# An antibody against the helix and strand of a TusA family protein

The surface this antibody covers is a helix lying beside a strand, with hydrophobic side chains scattered among charged ones. It belongs to an archaeal sulfurtransferase of the TusA family. All structures and binding effects here are computed, so however plausible they look, they remain unmeasured predictions.

Target sequence: MLRPIGEEDDGCVEKSPQRHAIMGGATKPAPTHRLNVLGFHCPVPVMKTKEALLGLNKGDVLEVLADDPETRFDMPMVLGRTHHRLLEMQEEHGELRFLIEVDP

Starting antibody Fv: VH: QVQLQQSGADLVRPGASVKLSCTASGFNITVNFMHWVKQRPEQGLEWIGRIYPKDGTIKYAPKFQDKATLTADTSSNTAYLQLSSLTSEDTAVYYCGRGSFIDSWGQGTTLTVSS VL: DIVMTQSQKLMSTSVGDRVSITCKASQIVDQLLAWYQQKPGQSPKPLIYLASNRYTGVPDRFTGSGSGTDFTLTINNVQSDDLADYFCLQNNKNTSTFGAGTKLELK

Here is the predicted structure of the unmutated complex.
């Protein structure tokens, strides 16, 4: 499920439109890793995010994709007890995108 | 474009019930939190509650738990606030809002409870 | 239930000033904090979400800061258009709570 960007030949980075440039707003760093937890329900999205963060290094940026509505509230709460920084929480068409900076 | 269109002003008698509506356009309420907020004249904002229409999960502020009933009709993309046993304390403007942080607001519905 | 305290009910300022509006939560709310601006006769306008993120179209002279329990909305270079009521909102998974509001007016 979790694939570090550039870890394997077939582990292509998500083709996100130029994540470093945002017109009219603050620029956010591009993700180094992506975790897809679409379809999972509480507490699994948060659990898997915590597990993924343990395997990452300071300065990594984890993008998490989820669609359980409870994750909107649980993710900030869980991250607030860590050294990780929640940079973004976007919601669109019932899907959530989190950007998490590892131990900045 | 995202819009929330609320029902028109209402004048009701004490003891009655009223049902206020909030119709969404530009997004589907089914997978969005929908909120209701009360504001009395010259006073601040009070959160009433929220509903997640896809699964029907509702949370109320304790003050409104016996006063308010939130419902949603996904086929008409409309959220509802029902207020019961009306008193003069219920005279206020009522707003609907969407999203986890309430990032879009309706225009408000003025409710007047008068004997 | 979580109480949100905005200790300043009314703040007088001048155009060009820097003002800070505070909001204190009775319990940790982490980054689940938003700020709204409201002018008479209008719906609240969203300013800040996730404690420090500005919505598109909000001038960068508006800055949100803080986490946990203590939050601040700072307005640099106040303009006459910024004279309004300001509310914080905590968005905990159980309930949400508004602060009582801070009115910003000209001296």
């Amino acid at each position: 499920m979790l694939r570090p960007i550039g870890e394997e030949d077939d582990g292509c980075v998500e083709k996100s439109p130029q994540r470093h440039a945002i017109m009219g707003g603050a620029t956010k760093p591009a993700p180094t890793h992506r975790l897809n937890v679409l379809g999972f329900h509480c507490p699994v999205p948060v659990m898997k995010t915590k597990e993924a963060l343990l395997g990452l290094n300071k300065g990594d940026v984890l993008e998490v994709l989820a669609d359980d509505p409870e994750t909107r509230f649980d993710m900030p709460m869980v991250l607030g007890r860590t050294h990780h920084r929640l940079l973004e929480m976007q919601e669109e068409h019932g899907e959530l995108r989190f950007l998490i900076e590892v131990d900045p | 474009q995202v819009q929330l269109q609320q029902s028109g002003a209402d004048l009701v008698r004490p003891g009655a019930s009223v049902k206020l509506s909030c119709t969404a356009s530009g997004f589907n309420i089914t997978v969005n939190f929908m909120h209701w907020v009360k504001q009395r004249p010259e006073q601040g904002l009070e959160w009433i509650g929220r509903i997640y229409p896809k699964d029907g999960t509702i949370k109320y502020a304790p003050k409104f738990q016996d006063k308010a009933t939130l419902t949603a009709d996904t086929s008409s993309n409309t959220a509802y606030l029902q207020l019961s046993s009306l008193t003069s304390e219920d005279t206020a403007v009522y707003y609907c809002g969407r999203g986890s942080f309430i990032d879009s607001w309706g225009q408000g519905t003025t409710l007047t409870v008068s004997s | 239930d979580i109480v949100m305290t905005q200790s300043q009910k009314l703040m007088s300022t001048s155009v060009g000033d820097r003002v800070s509006i505070t909001c204190k939560a009775s319990q940790i709310v982490d980054q689940l904090l938003a700020w709204y601006q409201q002018k008479p006769g209008q719906s609240p306008k969203p300013l800040i979400y996730l404690a420090s993120n500005r919505y598109t179209g909000v001038p960068d002279r508006f800055t949100g800061s803080g986490s946990g329990t203590d939050f601040t909305l700072t307005i640099n270079n106040v303009q006459s258009d910024d004279l309004a009521d300001y509310f914080c909102l905590q968005n905990n998974k159980n309930t949400s709570t508004f602060g009582a509001g801070t009115k910003l007016e000209l001296k």

Heavy-chain residues carry the prefix H:, light-chain residues L:, and target residues none. Numbering is sequential along each chain.

On the target helix, H:F33 and H:Y52 rest against P69, L:L32 meets P76, and L:K93 and L:D30 form salt bridges with D74 and R81. Along the strand, L:Y49, L:L50 and L:N53 gather around E88. H:S100 links the two elements by hydrogen bonding to R72 and E91.

Each step mutates the working design, the best one so far, and is compared with it.

## Where helix meets strand

Step 1: what do H:F33Y and H:F101N do together?

Prediction: The pair is strongly disfavored by the calculation. The new tyrosine keeps R72 and F73 but loses P69, while asparagine only grazes M89, which H:F101 used to cover. L:Q31 also loses its hydrogen bond to the L86 backbone. Reduced hydrophobic contact may be the cost, and the starting design stays.

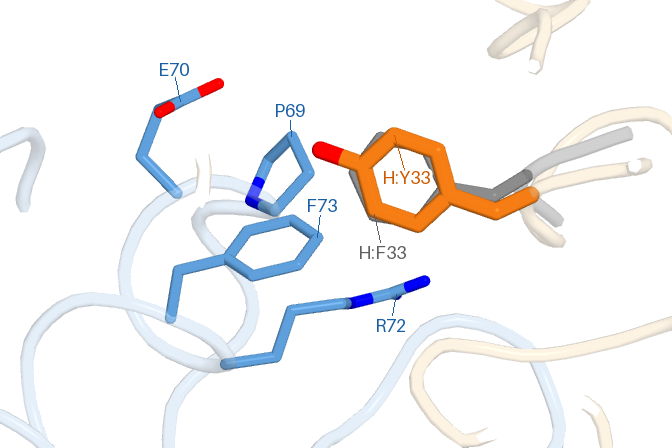
H:F33Y near P69, R72 and F73, with the old side chain gray, the new one orange and target residues blue. The close-ups each come from a single predicted structure, whose polar contacts are dashed; the text counts only contacts that most of the models share.

Step 2: how does the antibody fare with H:Y52N, H:G99D, L:L32V and L:L50D?

Prediction: Predicted affinity falls sharply. The complex cannot be modelled reliably, so the new contacts are unknown. The mutations shrink or remove hydrophobic surfaces that met P69, P76 and L86, and probably bring acids near E88 and E91.

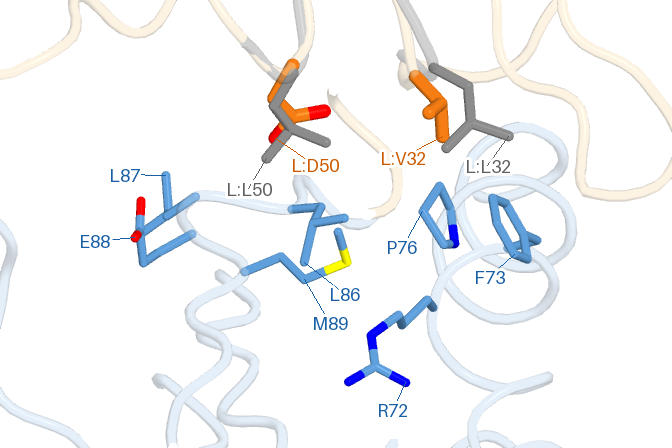
L:L50D and L:L32V overlaid on the earlier pose, near P76, L86 and E88.

Step 3: what follows from L:Y49G with L:N91Y?

Prediction: The combination is predicted to be very damaging, and no dependable binding position emerges. Glycine cannot replace the framework tyrosine's ring contact and hydrogen bond with E88. A bulky ring also arrives where L:N91 only brushed F73, so either mutation could be responsible.

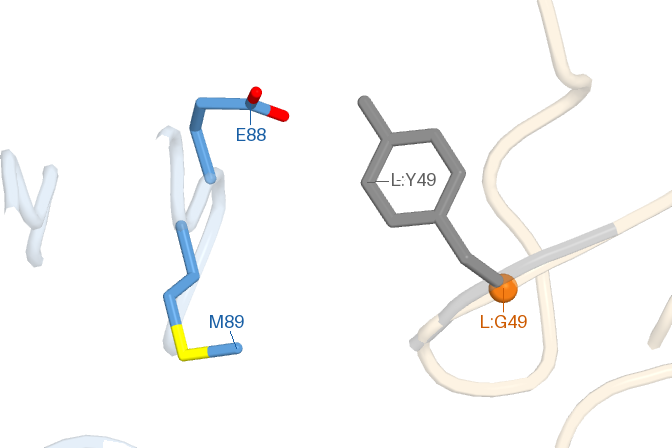
L:Y49G beside E88 and M89, superimposed on the earlier pose.

Step 4: what about H:S100R and L:D30N?

Prediction: Predicted affinity decreases greatly, and the antibody's placement becomes uncertain. The serine in CDR-H3 hydrogen bonded to R72 and E91. Arginine might suit the glutamate, but could crowd and repel R72. Neutralizing L:D30 also rules out its salt bridge with R81.

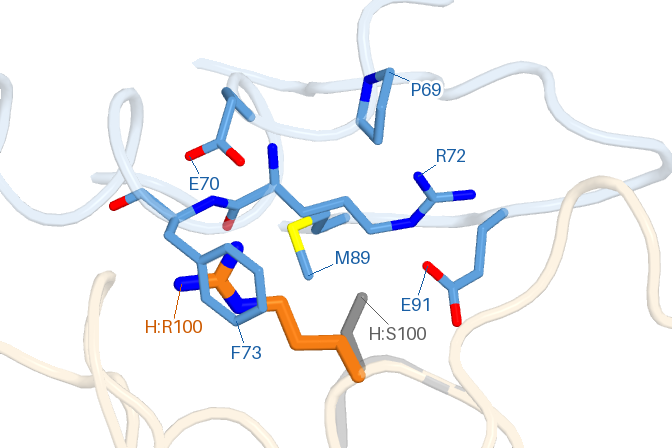
H:S100R laid onto the earlier pose, near R72 and E91.

## The light chain on strand and helix

Step 5: what happens with the acids L:Y49E and L:N53D?

Prediction: The calculation heavily disfavors them and yields no trustworthy complex. Both original residues hydrogen bonded to E88, and L:N53 also reached the L87 backbone. Carboxylates are poor substitutes for hydrogen-bond donors, and would be expected to repel E88.

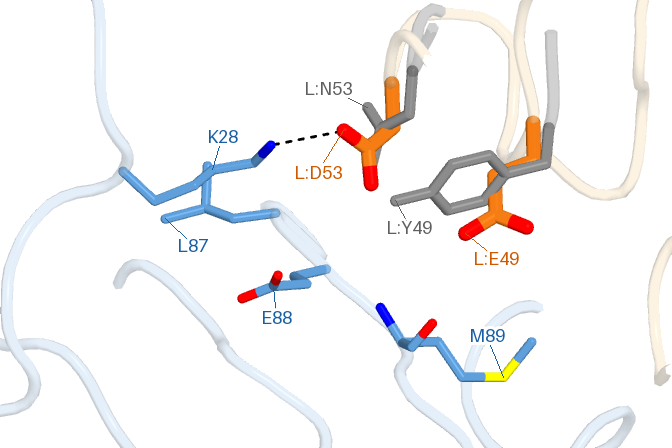
L:N53D and L:Y49E beside L87 and E88.

Step 6: where do H:F101N, L:D30L, L:Y55H and L:N91E lead?

Prediction: Predicted affinity rises, and this becomes the working design. L:E91 forms a salt bridge with R72, where the asparagine had only skimmed F73. H:N101 trades contact with M89 for a hydrogen bond to that same arginine. L:L30 gives up the R81 salt bridge to lie against P76 and M77, while position L:55 has no lasting target contact before or after.

Polar partners for R72 and a greasy partner for the helix make chemical sense, though their contributions cannot be separated. H:F101N also appeared in step 1, so its value may depend on its neighbors.

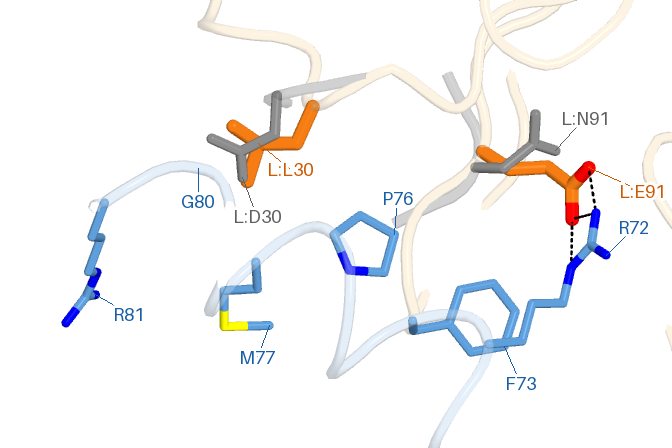
L:D30L and L:N91E along the helix, with R72, P76, M77 and R81.

Step 7: what comes of H:R50K, L:L30Y, L:L50F and L:N53Q?

Prediction: Predicted affinity falls steeply, with no credible docking arrangement. H:R50 leaned on F73, L:L30 on P76 and M77, and L:L50 on L86, E88 and M89. Rings may fit badly in the leucines' places, and the longer glutamine may misplace the amide that bonded to L87 and E88.

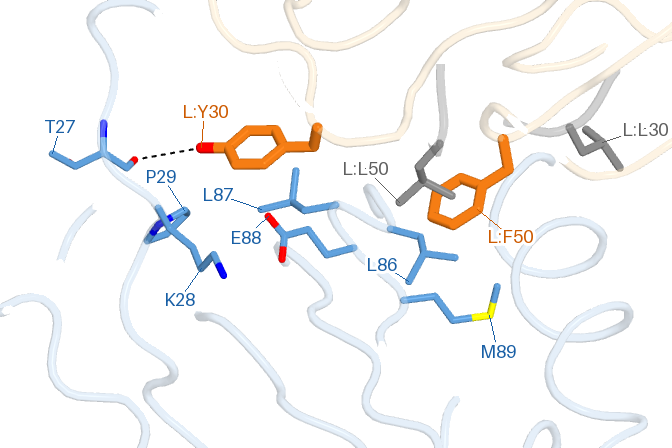
L:L50F and L:L30Y, with target residues including L86, E88 and M89.

## The heavy-chain loops around R72

Step 8: how do H:S100T and L:N92T compare?

Prediction: Predicted affinity decreases. H:T100 retains a hydrogen bond to E91 but loses the serine's hold on R72 and its backbone bond to E91, perhaps because of the added methyl group. Position L:92 stays at the fringe of F73. L:K93 gains a salt bridge with E70 and L:L30 leaves P76; the step 6 design stays.

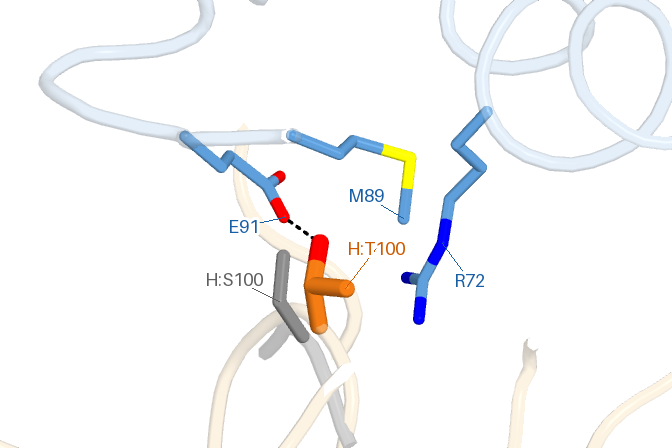
H:S100T among R72, M89 and E91.

Step 9: what is the effect of H:S100P, L:L30T, L:Q31N and L:Y49G?

Prediction: This set is predicted to be highly damaging. Proline still touches R72 and E91, but has neither a hydroxyl nor a backbone NH for hydrogen bonding. The shorter L:N31 loses the bond to the L86 backbone, and both L:G49 and L:N53 let go of E88. L:T30 keeps P76 and M77, so the lost polar contacts are the likelier explanation.

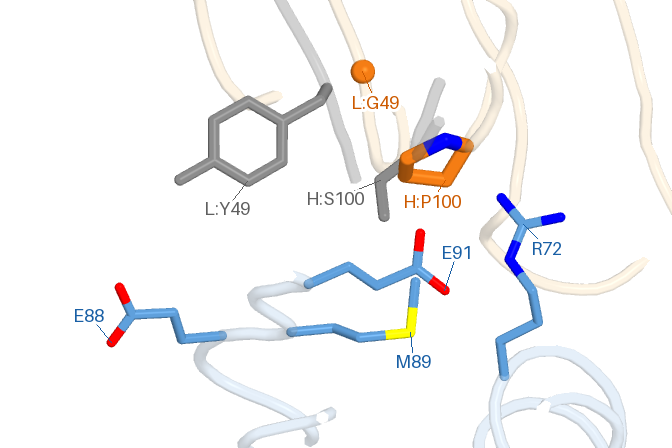
H:S100P and L:Y49G, with R72, E88, M89 and E91.

Step 10: what if H:S100R is paired with L:L32Y?

Prediction: The pairing is strongly disfavored by the calculation, which cannot settle on a complex. As in step 4, arginine replaces a small partner of R72 with a long, like-charged one. Tyrosine may also be too large for the leucine's place against F73 and P76.

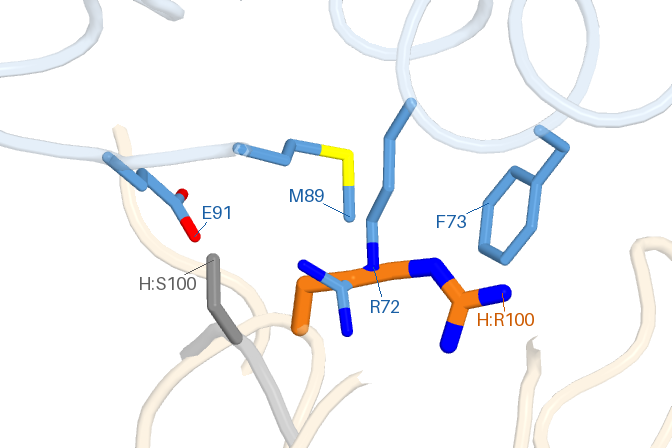
H:S100R superimposed on the earlier pose, by R72, F73 and E91.

Step 11: how about H:Y52D, H:S100G, L:L30I and L:N53P?

Prediction: A large decrease in predicted affinity follows, and the modelled placement is unreliable. The mutations remove the ring on P69, the hydroxyl between R72 and E91, and the amide facing L87 and E88. They also reshape the side chain on P76 and M77, leaving no single culprit.

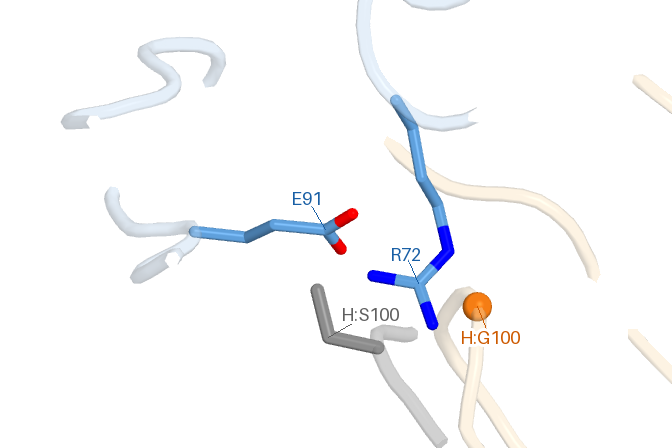
H:S100G next to R72 and E91.

Step 12: what do H:D55T and H:I102L bring?

Prediction: Predicted affinity increases, and both mutations are carried forward. Neither position, in CDR-H2 and CDR-H3 respectively, touches the target consistently before or after, and L:N53 actually loses its hydrogen bond to E88. The contacts do not explain this gain.

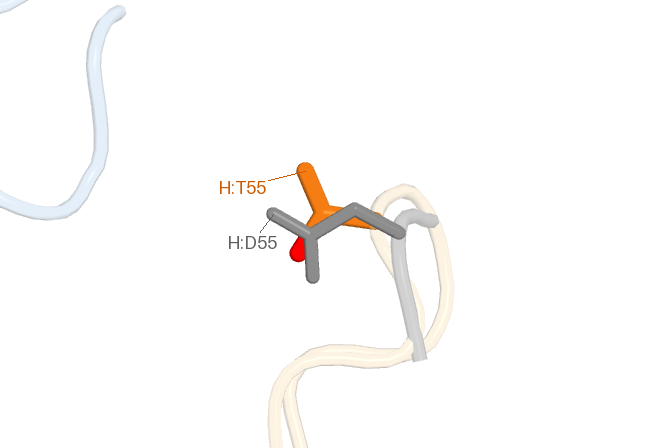
H:D55T, with no target residue close enough to be drawn.

Step 13: what results from H:I29V, H:F33Y, H:G99L and L:A51V?

Prediction: These mutations are predicted to be advantageous and join the working design. H:Y33 keeps the phenylalanine's contacts with P69 and F73, reaches R72, and hydrogen bonds to the P69 backbone, a bond absent in step 1. H:L99 only grazes R72, as glycine did E91, and neither valine steadily meets the target.

The neighbors shift too. H:N101 bonds to the M89 backbone and H:L102 settles against E91, while H:S100 loses its hydrogen bonds to E91. L:L30 exchanges P76 for G80. The gain may lie in this rearrangement as much as in the new hydroxyl.

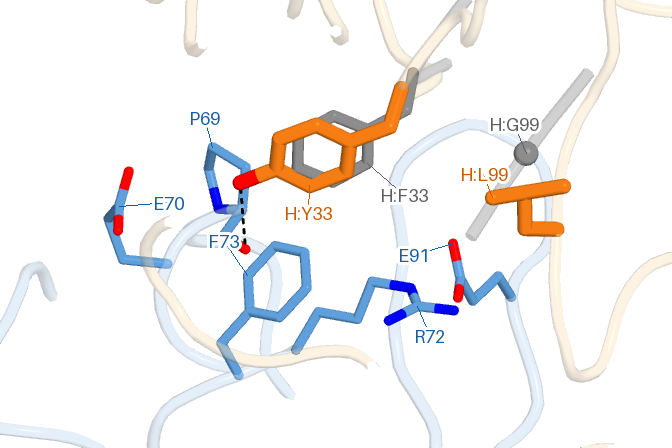
H:F33Y and H:G99L near P69, R72, F73 and E91.

## The patches around F73 and E88

Step 14: how does the design respond to H:R50K, L:L30I, L:Y49R and L:L50S?

Prediction: Predicted affinity falls a long way. Arginine might seem a natural partner for E88, yet L:R49 forms no salt bridge and merely brushes M89. L:S50 abandons L86 and E88, and L:I30 shifts from G80 and R81 toward P76. H:K50 and H:Y33 both withdraw from F73, the tyrosine bonding to E70 instead of the P69 backbone. Both patches appear to loosen.

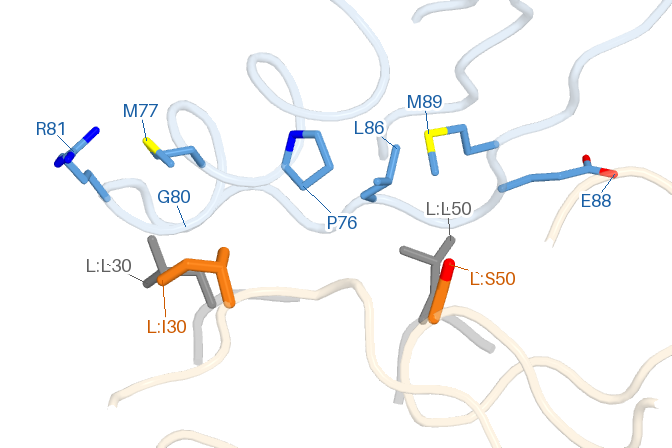
L:L30I and L:L50S, with P76, M77, L86 and E88.

Step 15: what changes with H:Y33R, H:Y52D, H:L102F and L:Y49P?

Prediction: The calculation disfavors this variant by a wide margin. H:R33 keeps the P69 backbone bond and gains a salt bridge with E91, but sits close to the positive R72. H:D52 nearly leaves P69, H:F102 loses E91 and L:P49 loses E88. H:N101 swaps its bonds to R72 and M89 for the E91 backbone. The new charge pair seems unable to offset these losses.

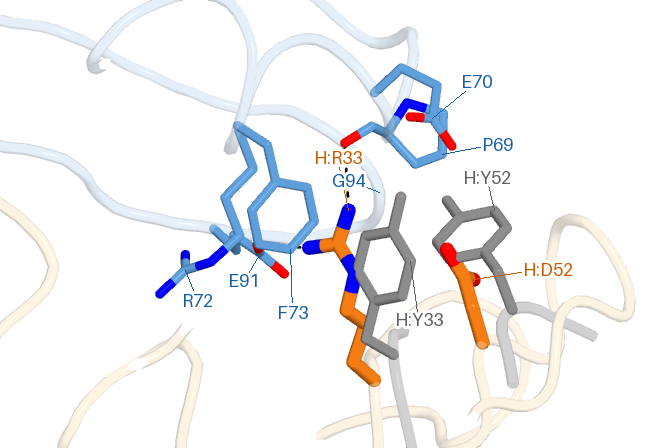
H:Y33R and H:Y52D near P69, R72, F73 and E91.

Step 16: what do the phenylalanines H:R50F and H:Y52F do?

Prediction: They are predicted to be severely damaging. H:F52 still lies on P69, whereas H:F50 makes only glancing contact with F73. Lysine also lost that contact in step 14, so arginine's reach and flat end may matter, although the small contact change hardly explains so large an effect.

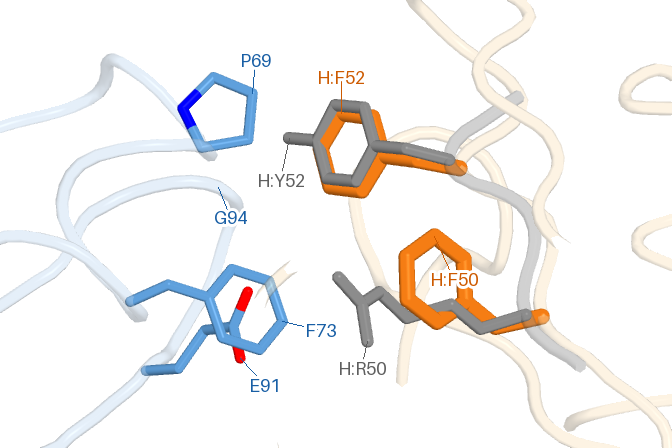
H:Y52F and H:R50F beside P69 and F73.

Step 17: how do H:V31S, L:Q31K, L:N53Y and L:N92T fare?

Prediction: Predicted affinity decreases sharply. L:Y53 keeps the L87 backbone bond and adds contact with K28 and L87, but H:S31 largely gives up the H93–G94 loop. L:K31 loses glutamine's bond to the P76 backbone and its contacts with G80 and L86. L:T92 remains peripheral, and H:N101 releases R72. The losses apparently outweigh what the ring adds.

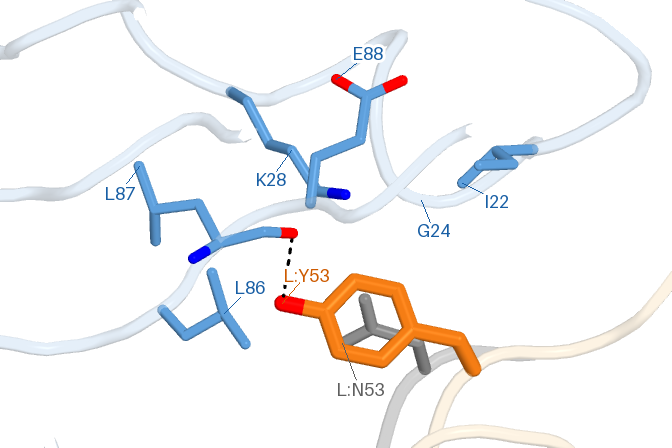
L:N53Y near K28, L87 and E88.

Step 18: what is the outcome of H:S100Y with L:Y49L?

Prediction: Predicted affinity falls greatly. H:Y100 presses against R72 and M89, where serine now only brushed R72, but H:N101 loses its hydrogen bond to the arginine. L:L49 makes no lasting target contact, leaving E88 without its tyrosine. Extra bulk in CDR-H3 does not seem to compensate.

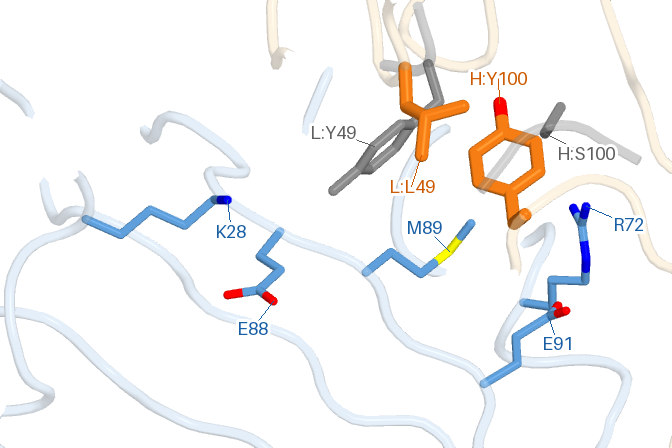
H:S100Y and L:Y49L, with R72, E88, M89 and E91.

## The whole interface

The best design overall is the one from step 13, which also carries the mutations of steps 6 and 12. Its predicted affinity is far above the starting antibody's, and its interface is modelled with confidence.

Final antibody Fv: VH: QVQLQQSGADLVRPGASVKLSCTASGFNVTVNYMHWVKQRPEQGLEWIGRIYPKTGTIKYAPKFQDKATLTADTSSNTAYLQLSSLTSEDTAVYYCGRLSNLDSWGQGTTLTVSS VL: DIVMTQSQKLMSTSVGDRVSITCKASQIVLQLLAWYQQKPGQSPKPLIYLVSNRHTGVPDRFTGSGSGTDFTLTINNVQSDDLADYFCLQENKNTSTFGAGTKLELK

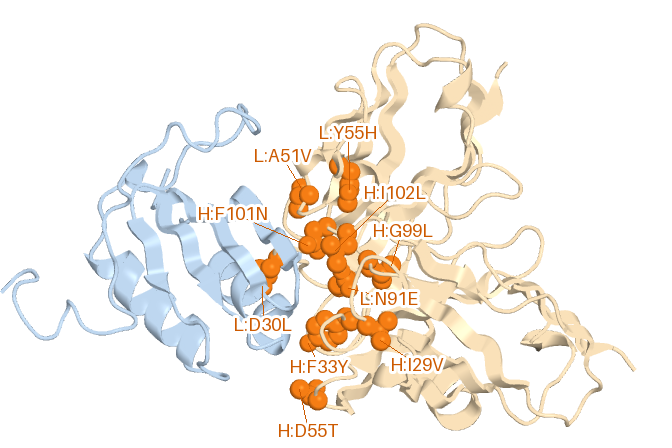
The final complex, with the target pale blue, the binder pale orange and side chains that differ from the start as orange spheres.

What does this target want from a binder? Every step combines mutations, so each residue's role is an inference. Around R72, the predictions favor an acid at L:91 and a neutral hydrogen-bonding partner at H:101, where asparagine also bonds to E91 and the M89 backbone. They favor keeping serine at H:100, since every variant replacing it is disfavored, even after its own contacts fade.

Along the helix, the calculation prefers tyrosines at H:33 and H:52 over P69, arginine at H:50 against F73, and lysine at L:93 for D74. Leucines suit L:30, on M77, G80 and R81, and L:32, on F73 and P76. Glutamine at L:31 has the reach to bond to the target backbone.

On the strand, the favored arrangement is tyrosine at L:49 bonding to E88, leucine at L:50 covering L86, and asparagine at L:53 meeting the L87 backbone. The predictions argue against acids facing E88, new positive charges beside R72, and trading these leucines for rings or smaller side chains.